Residue replacements in a minibinder designed against a bAvd-like domain-containing protein

The target was a bAvd-like domain-containing protein from the Parcubacteria group.

Target sequence: MWHGYRNDFPKSSRYTLGDKIDSTFIHILECLFIASYQSKTEKLPMIRVAVRKTDVLKFFLRVAWELRALDNRKYALLSEKTDELGRMIGGWKKGLESKTPAR

Starting binder sequence: SPEARRTGSRLFVGIAARYAPDPETRRRARAALERMRDDAEVDPAAREFYDVWRRRPPLPDENARRFDRAFGVLLEILATLLAPR

Computed backbone of the complex, before any changes:
């Protein structure tokens, strides 16, 4: 587990965390961009991935804050925006699911 | 900041180059990305793609409108991440 044991992280670990944040962010962008061109039924799987990746992004940003790679002000702004993103993507998911409530 | 705008434009153009559904948009985006490769300044075409995307009128489909709004929030997150402070 990347940060489960706490303690001082090596500088290479901080660099790797930055890569994780960047790749997670890019993944969310990819999911949304691809889904914008898909049919309604094909959007849902991509949107589900985007929800999961948004939660992963929130986690990595929190870890970056715990490591002092993000100051409190910047982390607060990022948390507000990622929460807003999560609500928006979650609303999409529910909207797509509500058209087929047969479960 | 200028660095955040350049990085945001490069990322947006890179996404378009790989994933835009129409071949012409992909080709234009790839050409713009290659022009940006060796220069710190943002290629004017990359700025054009960003500005057009940001100013797109709301799409008629509710799901497409939701995608557009979330995309805007993602760009704000990117700008915040890349800001020097």
């Amino acid at each position: 587990m990347w940060h489960g044991y706490r303690n001082d992280f090596p500088k290479s670990s901080r660099y790797t965390l930055g890569d994780k944040i960047d790749s997670t962010f890019i993944h969310i962008l990819e999911c949304l961009f691809i889904a914008s061109y898909q049919s309604k039924t094909e959007k849902l799987p991509m949107i589900r991935v985007a929800v999961r990746k948004t939660d992963v992004l929130k986690f990595f940003l929190r870890v970056a804050w715990e490591l002092r790679a993000l100051d409190n002000r910047k982390y607060a702004l990022l948390s507000e925006k990622t929460d807003e993103l999560g609500r928006m993507i979650g609303g999409w998911k529910k909207g797509l699911e509500s058209k087929t409530p047969a479960r | 900041s200028p660095e955040a705008r350049r990085t945001g434009s490069r990322l947006f153009v890179g996404i378009a180059a790989r994933y835009a559904p129409d071949p012409e948009t992909r080709r234009r985006a790839r050409a713009a990305l290659e022009r940006m490769r060796d220069d710190a300044e943002v290629d004017p075409a990359a700025r054009e793609f960003y500005d057009v995307w940001r100013r797109r009128p709301p799409l008629p489909d509710e799901n497409a409108r939701r995608f557009d709004r979330a995309f805007g929030v993602l760009l704000e997150i990117l700008a915040t991440l890349l800001a020097p402070r």

All structures and outcomes were computed, so the comparisons reflect predicted scores rather than measured affinities.

In step 1, E3→R in helix 1 of the binder increased predicted affinity. Neither side chain made steady contact with the target, so the contacts did not explain the gain from this charge reversal. The variant became the template, the best design so far and the basis for further replacements.

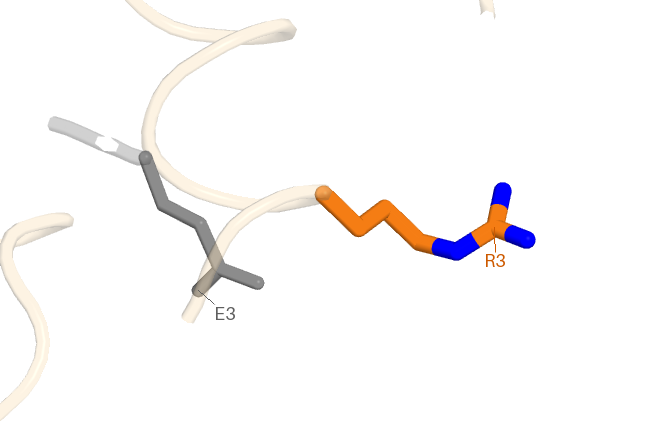
E3→R, with the old binder laid onto the new pose and no target residue close enough to draw; close-ups show old side chains in gray, new ones in orange and target residues in blue. Only one of the repeated predictions is pictured each time, with dashes for its possible hydrogen bonds; only those that persist from model to model count as bonds in the text.

Step 2 combined T7→I and Y19→H in helix 1 with T80→I in helix 4, and left predicted affinity about unchanged. Position 7 stayed off the interface, H19 lost the tyrosine's packing against target L29 and F33, and I80 touched target L77 and L78 as threonine had. The pose shifted, bringing binder R56 against target F33 and binder P57 and L59 against target Y37. These gains may have offset the loss. The template was unchanged.

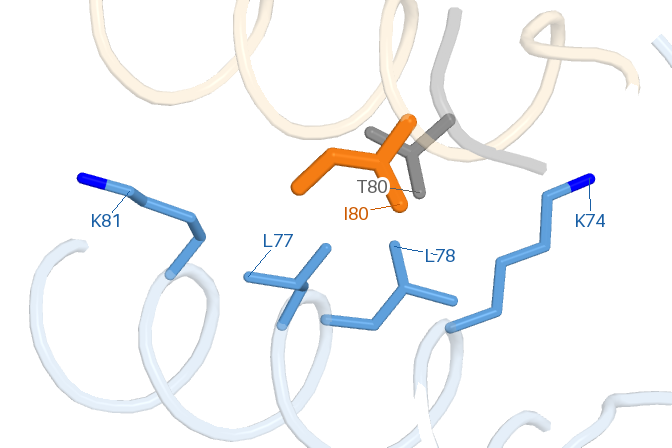
T80→I beside target K74, L77, L78 and K81.

Step 3 paired A16→V in helix 1 with T80→I, and outperformed the template in silico. Position 16 had no steady contact before or after. I80 kept target L77 and L78 and added packing and a backbone hydrogen bond with target K74. A larger nonpolar side chain plausibly suited this leucine-lined patch, although neither replacement was tested alone. Both were carried forward.

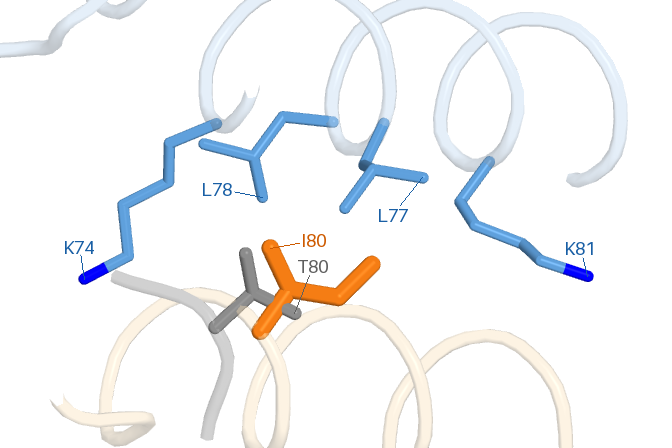
T80→I with target K74, L77, L78 and K81.

In step 4, L82→E at the end of helix 4 decreased predicted affinity. Leucine had packed against target W2, whereas glutamate found no steady partner. The pose shifted, separating binder L11 from target W2 and binder Y19 from target L29, and breaking a salt bridge between binder E62 and target K99. A charged group was probably a poor substitute for leucine against the tryptophan ring, and it was not kept.

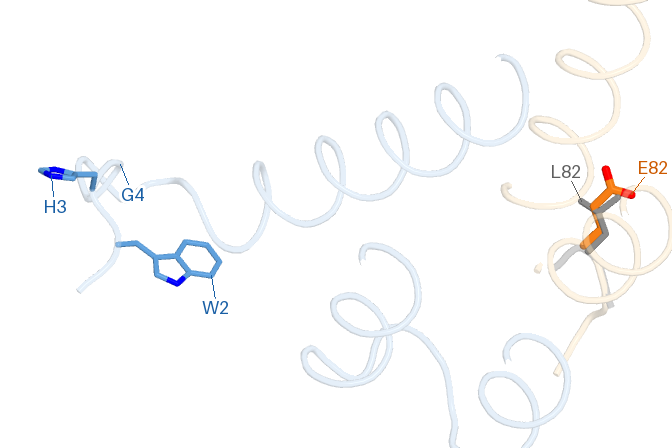
L82→E near target W2, H3 and G4.

Step 5, L11→I in helix 1 together with L82→E, was inferior by the score. Both leucines had touched target W2, and neither new residue did. In a shifted pose, E82 lay against target M1 and hydrogen-bonded to its backbone, which apparently did not compensate. Since L82→E alone had also lost ground, the effect of I11 remained unclear. Both were dropped.

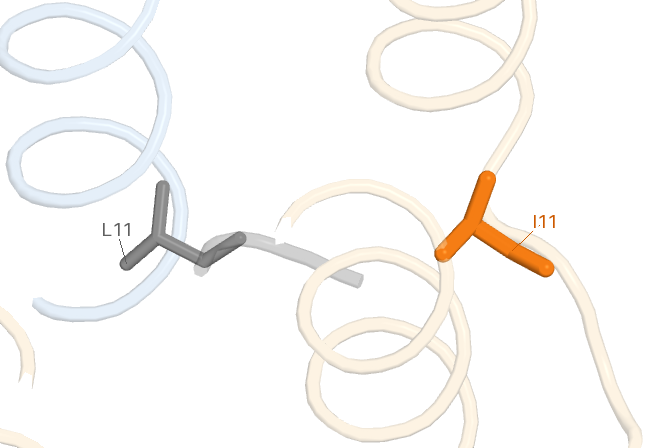
L11→I, with the old binder laid onto the new pose and no target residue within drawing range.

Step 6 joined G8→M in helix 1 to L82→E and underperformed in silico. Methionine, like glycine, had no steady target contact. Position 82 and binder L11 again left target W2 as the pose moved, and binder Y19 lost target L29 and F33. The pattern resembled that of L82→E alone, and the template stood.

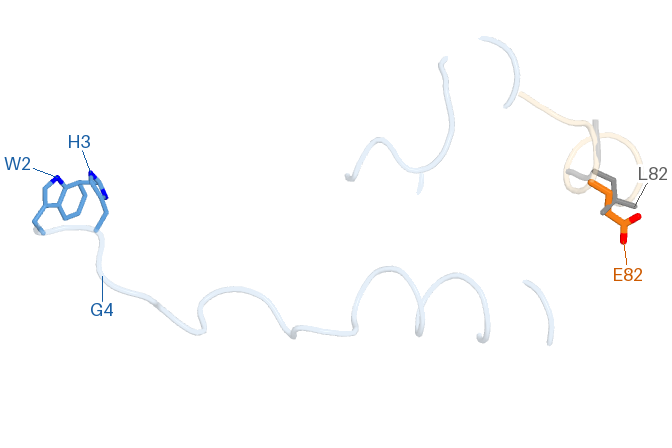
L82→E beside target W2, H3 and G4.

With Y19→M and L74→A in step 7, predicted affinity decreased sharply. Binder L74, in helix 4, had packed against target F25, I28, L29 and L85, of which alanine reached only F25. M19 traded target L29 and F33 for I34. Shortening the leucine probably left a gap on this hydrophobic surface, though the two effects could not be separated. Neither was retained.

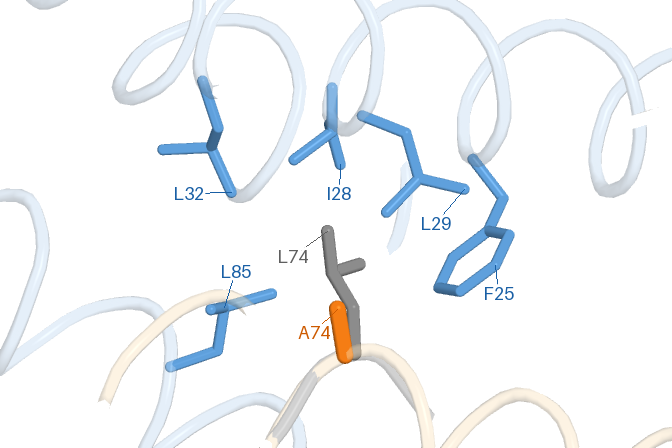
L74→A facing target F25, I28, L29, L32 and L85.

Step 8 introduced R69→Q and L82→V, both in helix 4, and was inferior to the template by the score. Q69 preserved the arginine's packing on target M88, but V82 lost target W2 and only grazed M1, and the pose shifted. Valine is nonpolar, so the result suggested that leucine's reach mattered as well as its lack of charge, although Q69 may have contributed. The pair was discarded.

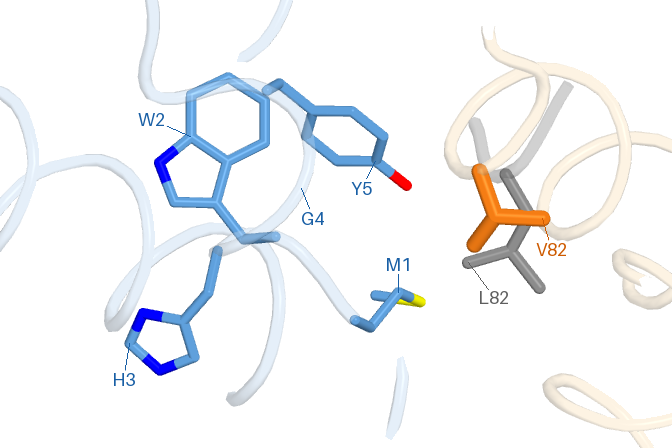
L82→V near target M1, W2, H3, G4 and Y5.

In step 9, T7→I alone underperformed the template in silico by a wide margin. Neither residue had a steady target contact, so there was no direct explanation. The pose shifted, however, and binder L11, Y19 and E62 lost target W2, L29 and K99, respectively, while binder L11 gained target I26 and binder V73 gained target K81. The template was retained.

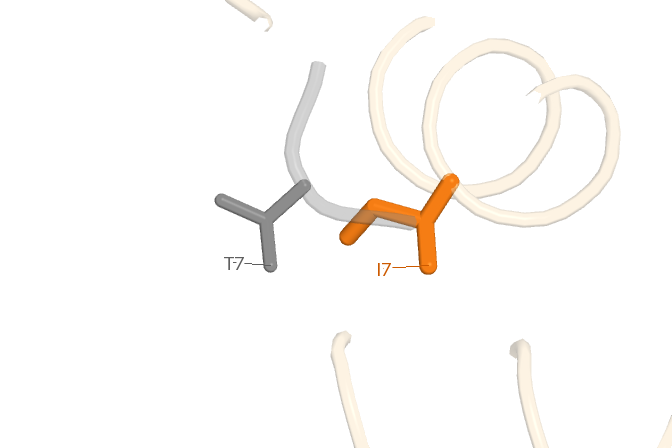
T7→I, with the old binder laid onto the new pose and no target residue near enough to show.

Step 10, I77→W in helix 4, produced a large decrease in predicted affinity. Isoleucine had sat among target F25, K81, T82 and L85. Tryptophan left L85, reached target L57, L61 and L78, and hydrogen-bonded to T82. Despite these added contacts, the pose shifted, costing binder I80 its backbone hydrogen bond to target K74 and binder L11 its contact with target W2. The bulky ring seemed to fit only at the expense of other interactions, and it was not kept.

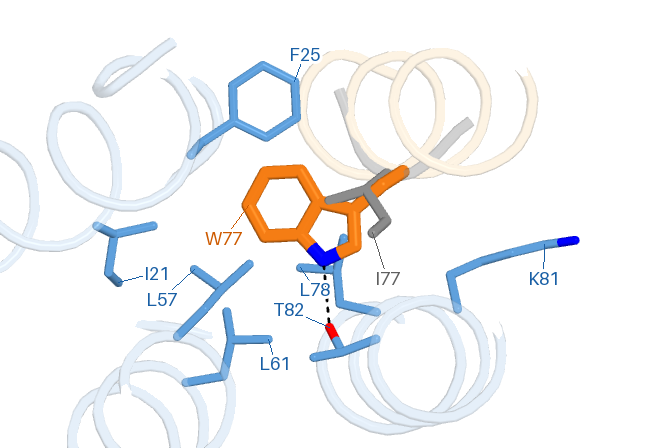
I77→W among target I21, F25, L57, L61, L78, K81 and T82.

Step 11 combined T7→I with R47→E and W53→Y in helix 3, and was far superior by the score. I7 now packed on target W2, and Y53 met target Y37, where tryptophan had lacked a steady contact. Position 47 remained off the interface. Binder L11 also gained target F25 and I26, and binder F12 gained target F33, although binder Y19 lost target L29 and binder I77 lost target L85. Broader packing on the target's aromatic residues probably helped. No single replacement could be credited, and step 9 indicated that the effect of I7 depended on its context. All three entered the template.

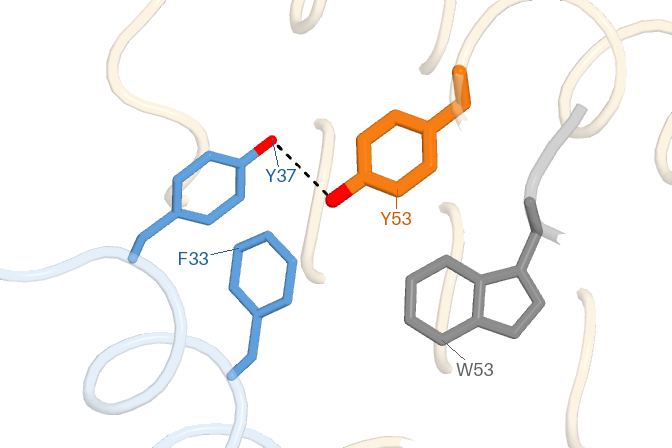
W53→Y near target F33 and Y37, with the old binder laid onto the new pose.

In step 12, P57→Y in the loop after helix 3 decreased predicted affinity. Tyrosine packed against target Y37, whereas proline had no steady partner, so the contacts did not account for the decline. Proline's rigidity may have helped shape the loop, and it was retained.

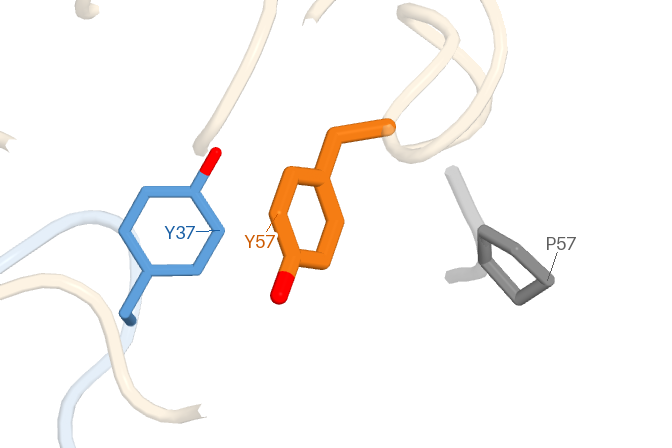
P57→Y beside target Y37, with the old binder laid onto the new pose.

Step 13 made I77→F, I80→V and L81→V in helix 4 and greatly underperformed in silico. F77 reached target L57, L61 and L78, as tryptophan had, but lost T82. V80 lost target K74, and V81 exchanged target Y5 for W2. In helix 1, binder L11 and F12 lost target F25 and F33, respectively. The result was consistent with a poor fit for aromatic rings at position 77, though the shorter valines could also have been responsible. None was adopted.

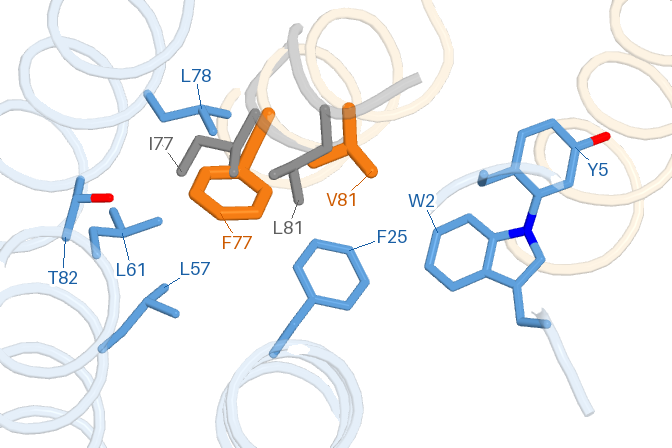
I77→F and L81→V with target W2, Y5, F25, L57, L61, L78 and T82.

Step 14, comprising Y53→A, E76→D and I77→L, was far inferior by the score. The complex could not be modelled with confidence, leaving the new contacts unknown. In the template, Y53 had packed on target Y37, I77 on target F25, K81 and T82, and E76 had formed a salt bridge with target K81 while lying near the like-charged target E84. Removing the ring, shortening the acid or moving the branch point of residue 77 could each have disturbed the fit. The template stood.

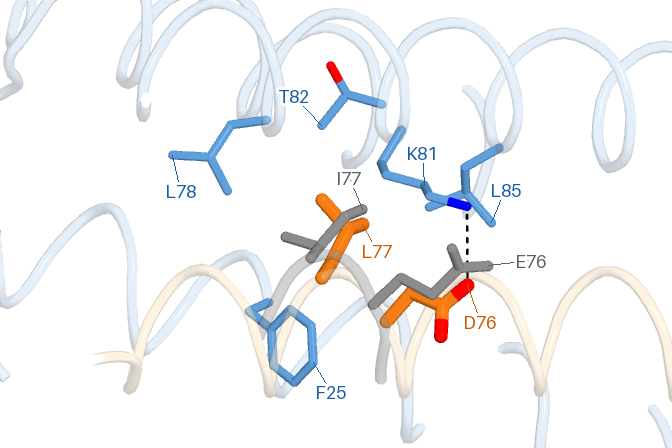
I77→L and E76→D near target F25, L78, K81, T82 and L85.

In step 15, F67→L, L78→T and I80→L in helix 4 decreased predicted affinity steeply. No reliable pose emerged. Binder F67 had covered target L29, L32, F33 and S36, binder L78 had touched target W2 and F25, and binder I80 had lain against target K74, L77 and L78. A smaller residue at 67 and a polar one at 78 plausibly eroded hydrophobic packing, but the individual effects were unresolved. All three were dropped.

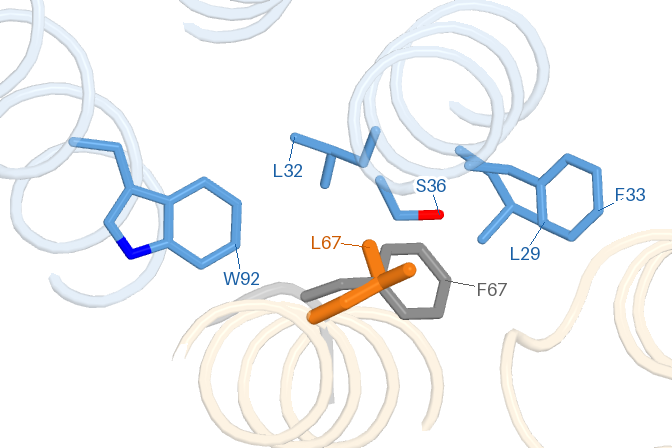
F67→L facing target L29, L32, F33, S36 and W92.

Step 16 combined Y19→F with R69→A and F71→Y in helix 4, and underperformed in silico. Each position kept its target partners: E30, F33 and I34 for 19, M88 for 69, and L29 for 71. The contacts therefore did not explain the decline, and the template was unchanged.

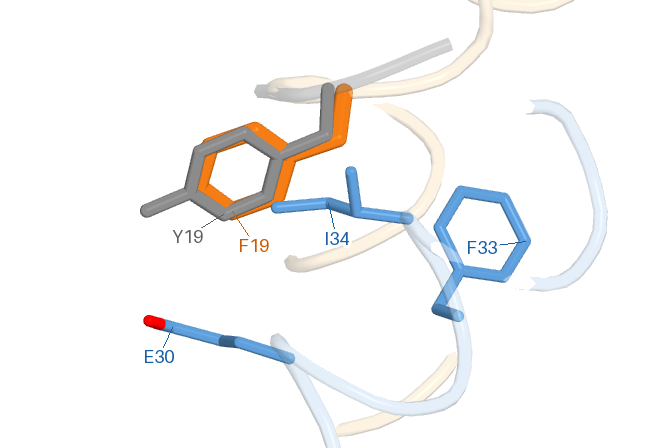
Y19→F beside target E30, F33 and I34.

The best design overall came from step 11 and carried E3→R, T7→I, A16→V, R47→E, W53→Y and T80→I. It far outperformed the starting binder in silico, and its interface was predicted with confidence.

Final binder sequence: SPRARRIGSRLFVGIVARYAPDPETRRRARAALERMRDDAEVDPAAEEFYDVYRRRPPLPDENARRFDRAFGVLLEILAILLAPR

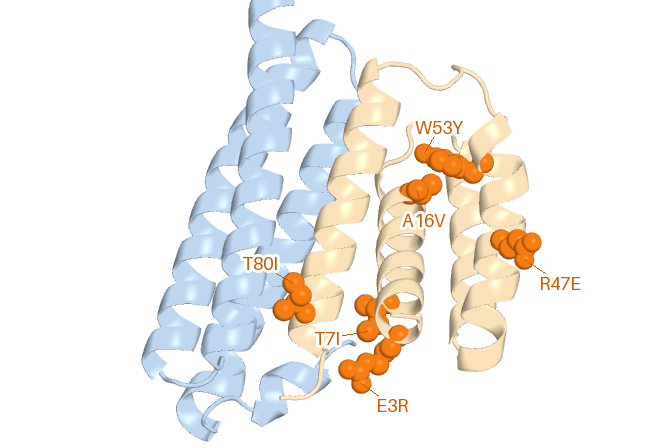
The final complex, with the target in pale blue, the binder in pale orange and side chains that differ from the start as orange spheres.

Taken together, the predictions favored a largely hydrophobic interface carried by binder helices 4 and 1. In helix 4, they favored aromatic F67 over target L29, L32 and F33, aliphatic L74, I77 and L78 around target F25, and I80 and L81 against target L78. In helix 1, nonpolar I7 and L11 covered target W2, while F12, I15, V16 and Y19 surrounded target F33. Aromatic Y53 in helix 3 met target Y37. Binder R18, E76 and R85 formed salt bridges with target E30, K81 and D8, respectively, though none was tested alone.

The predictions disfavored aromatic bulk at binder position 77, tyrosine in place of P57, and combinations that shrank F67, L74 or Y53 or made L78 polar. Variants with glutamate or valine at 82 also fared worse than leucine, although L82 had no steady contact in the final model. Added contacts at a single site were not enough, and the favored design kept well-fitting side chains on both helices against the target at once.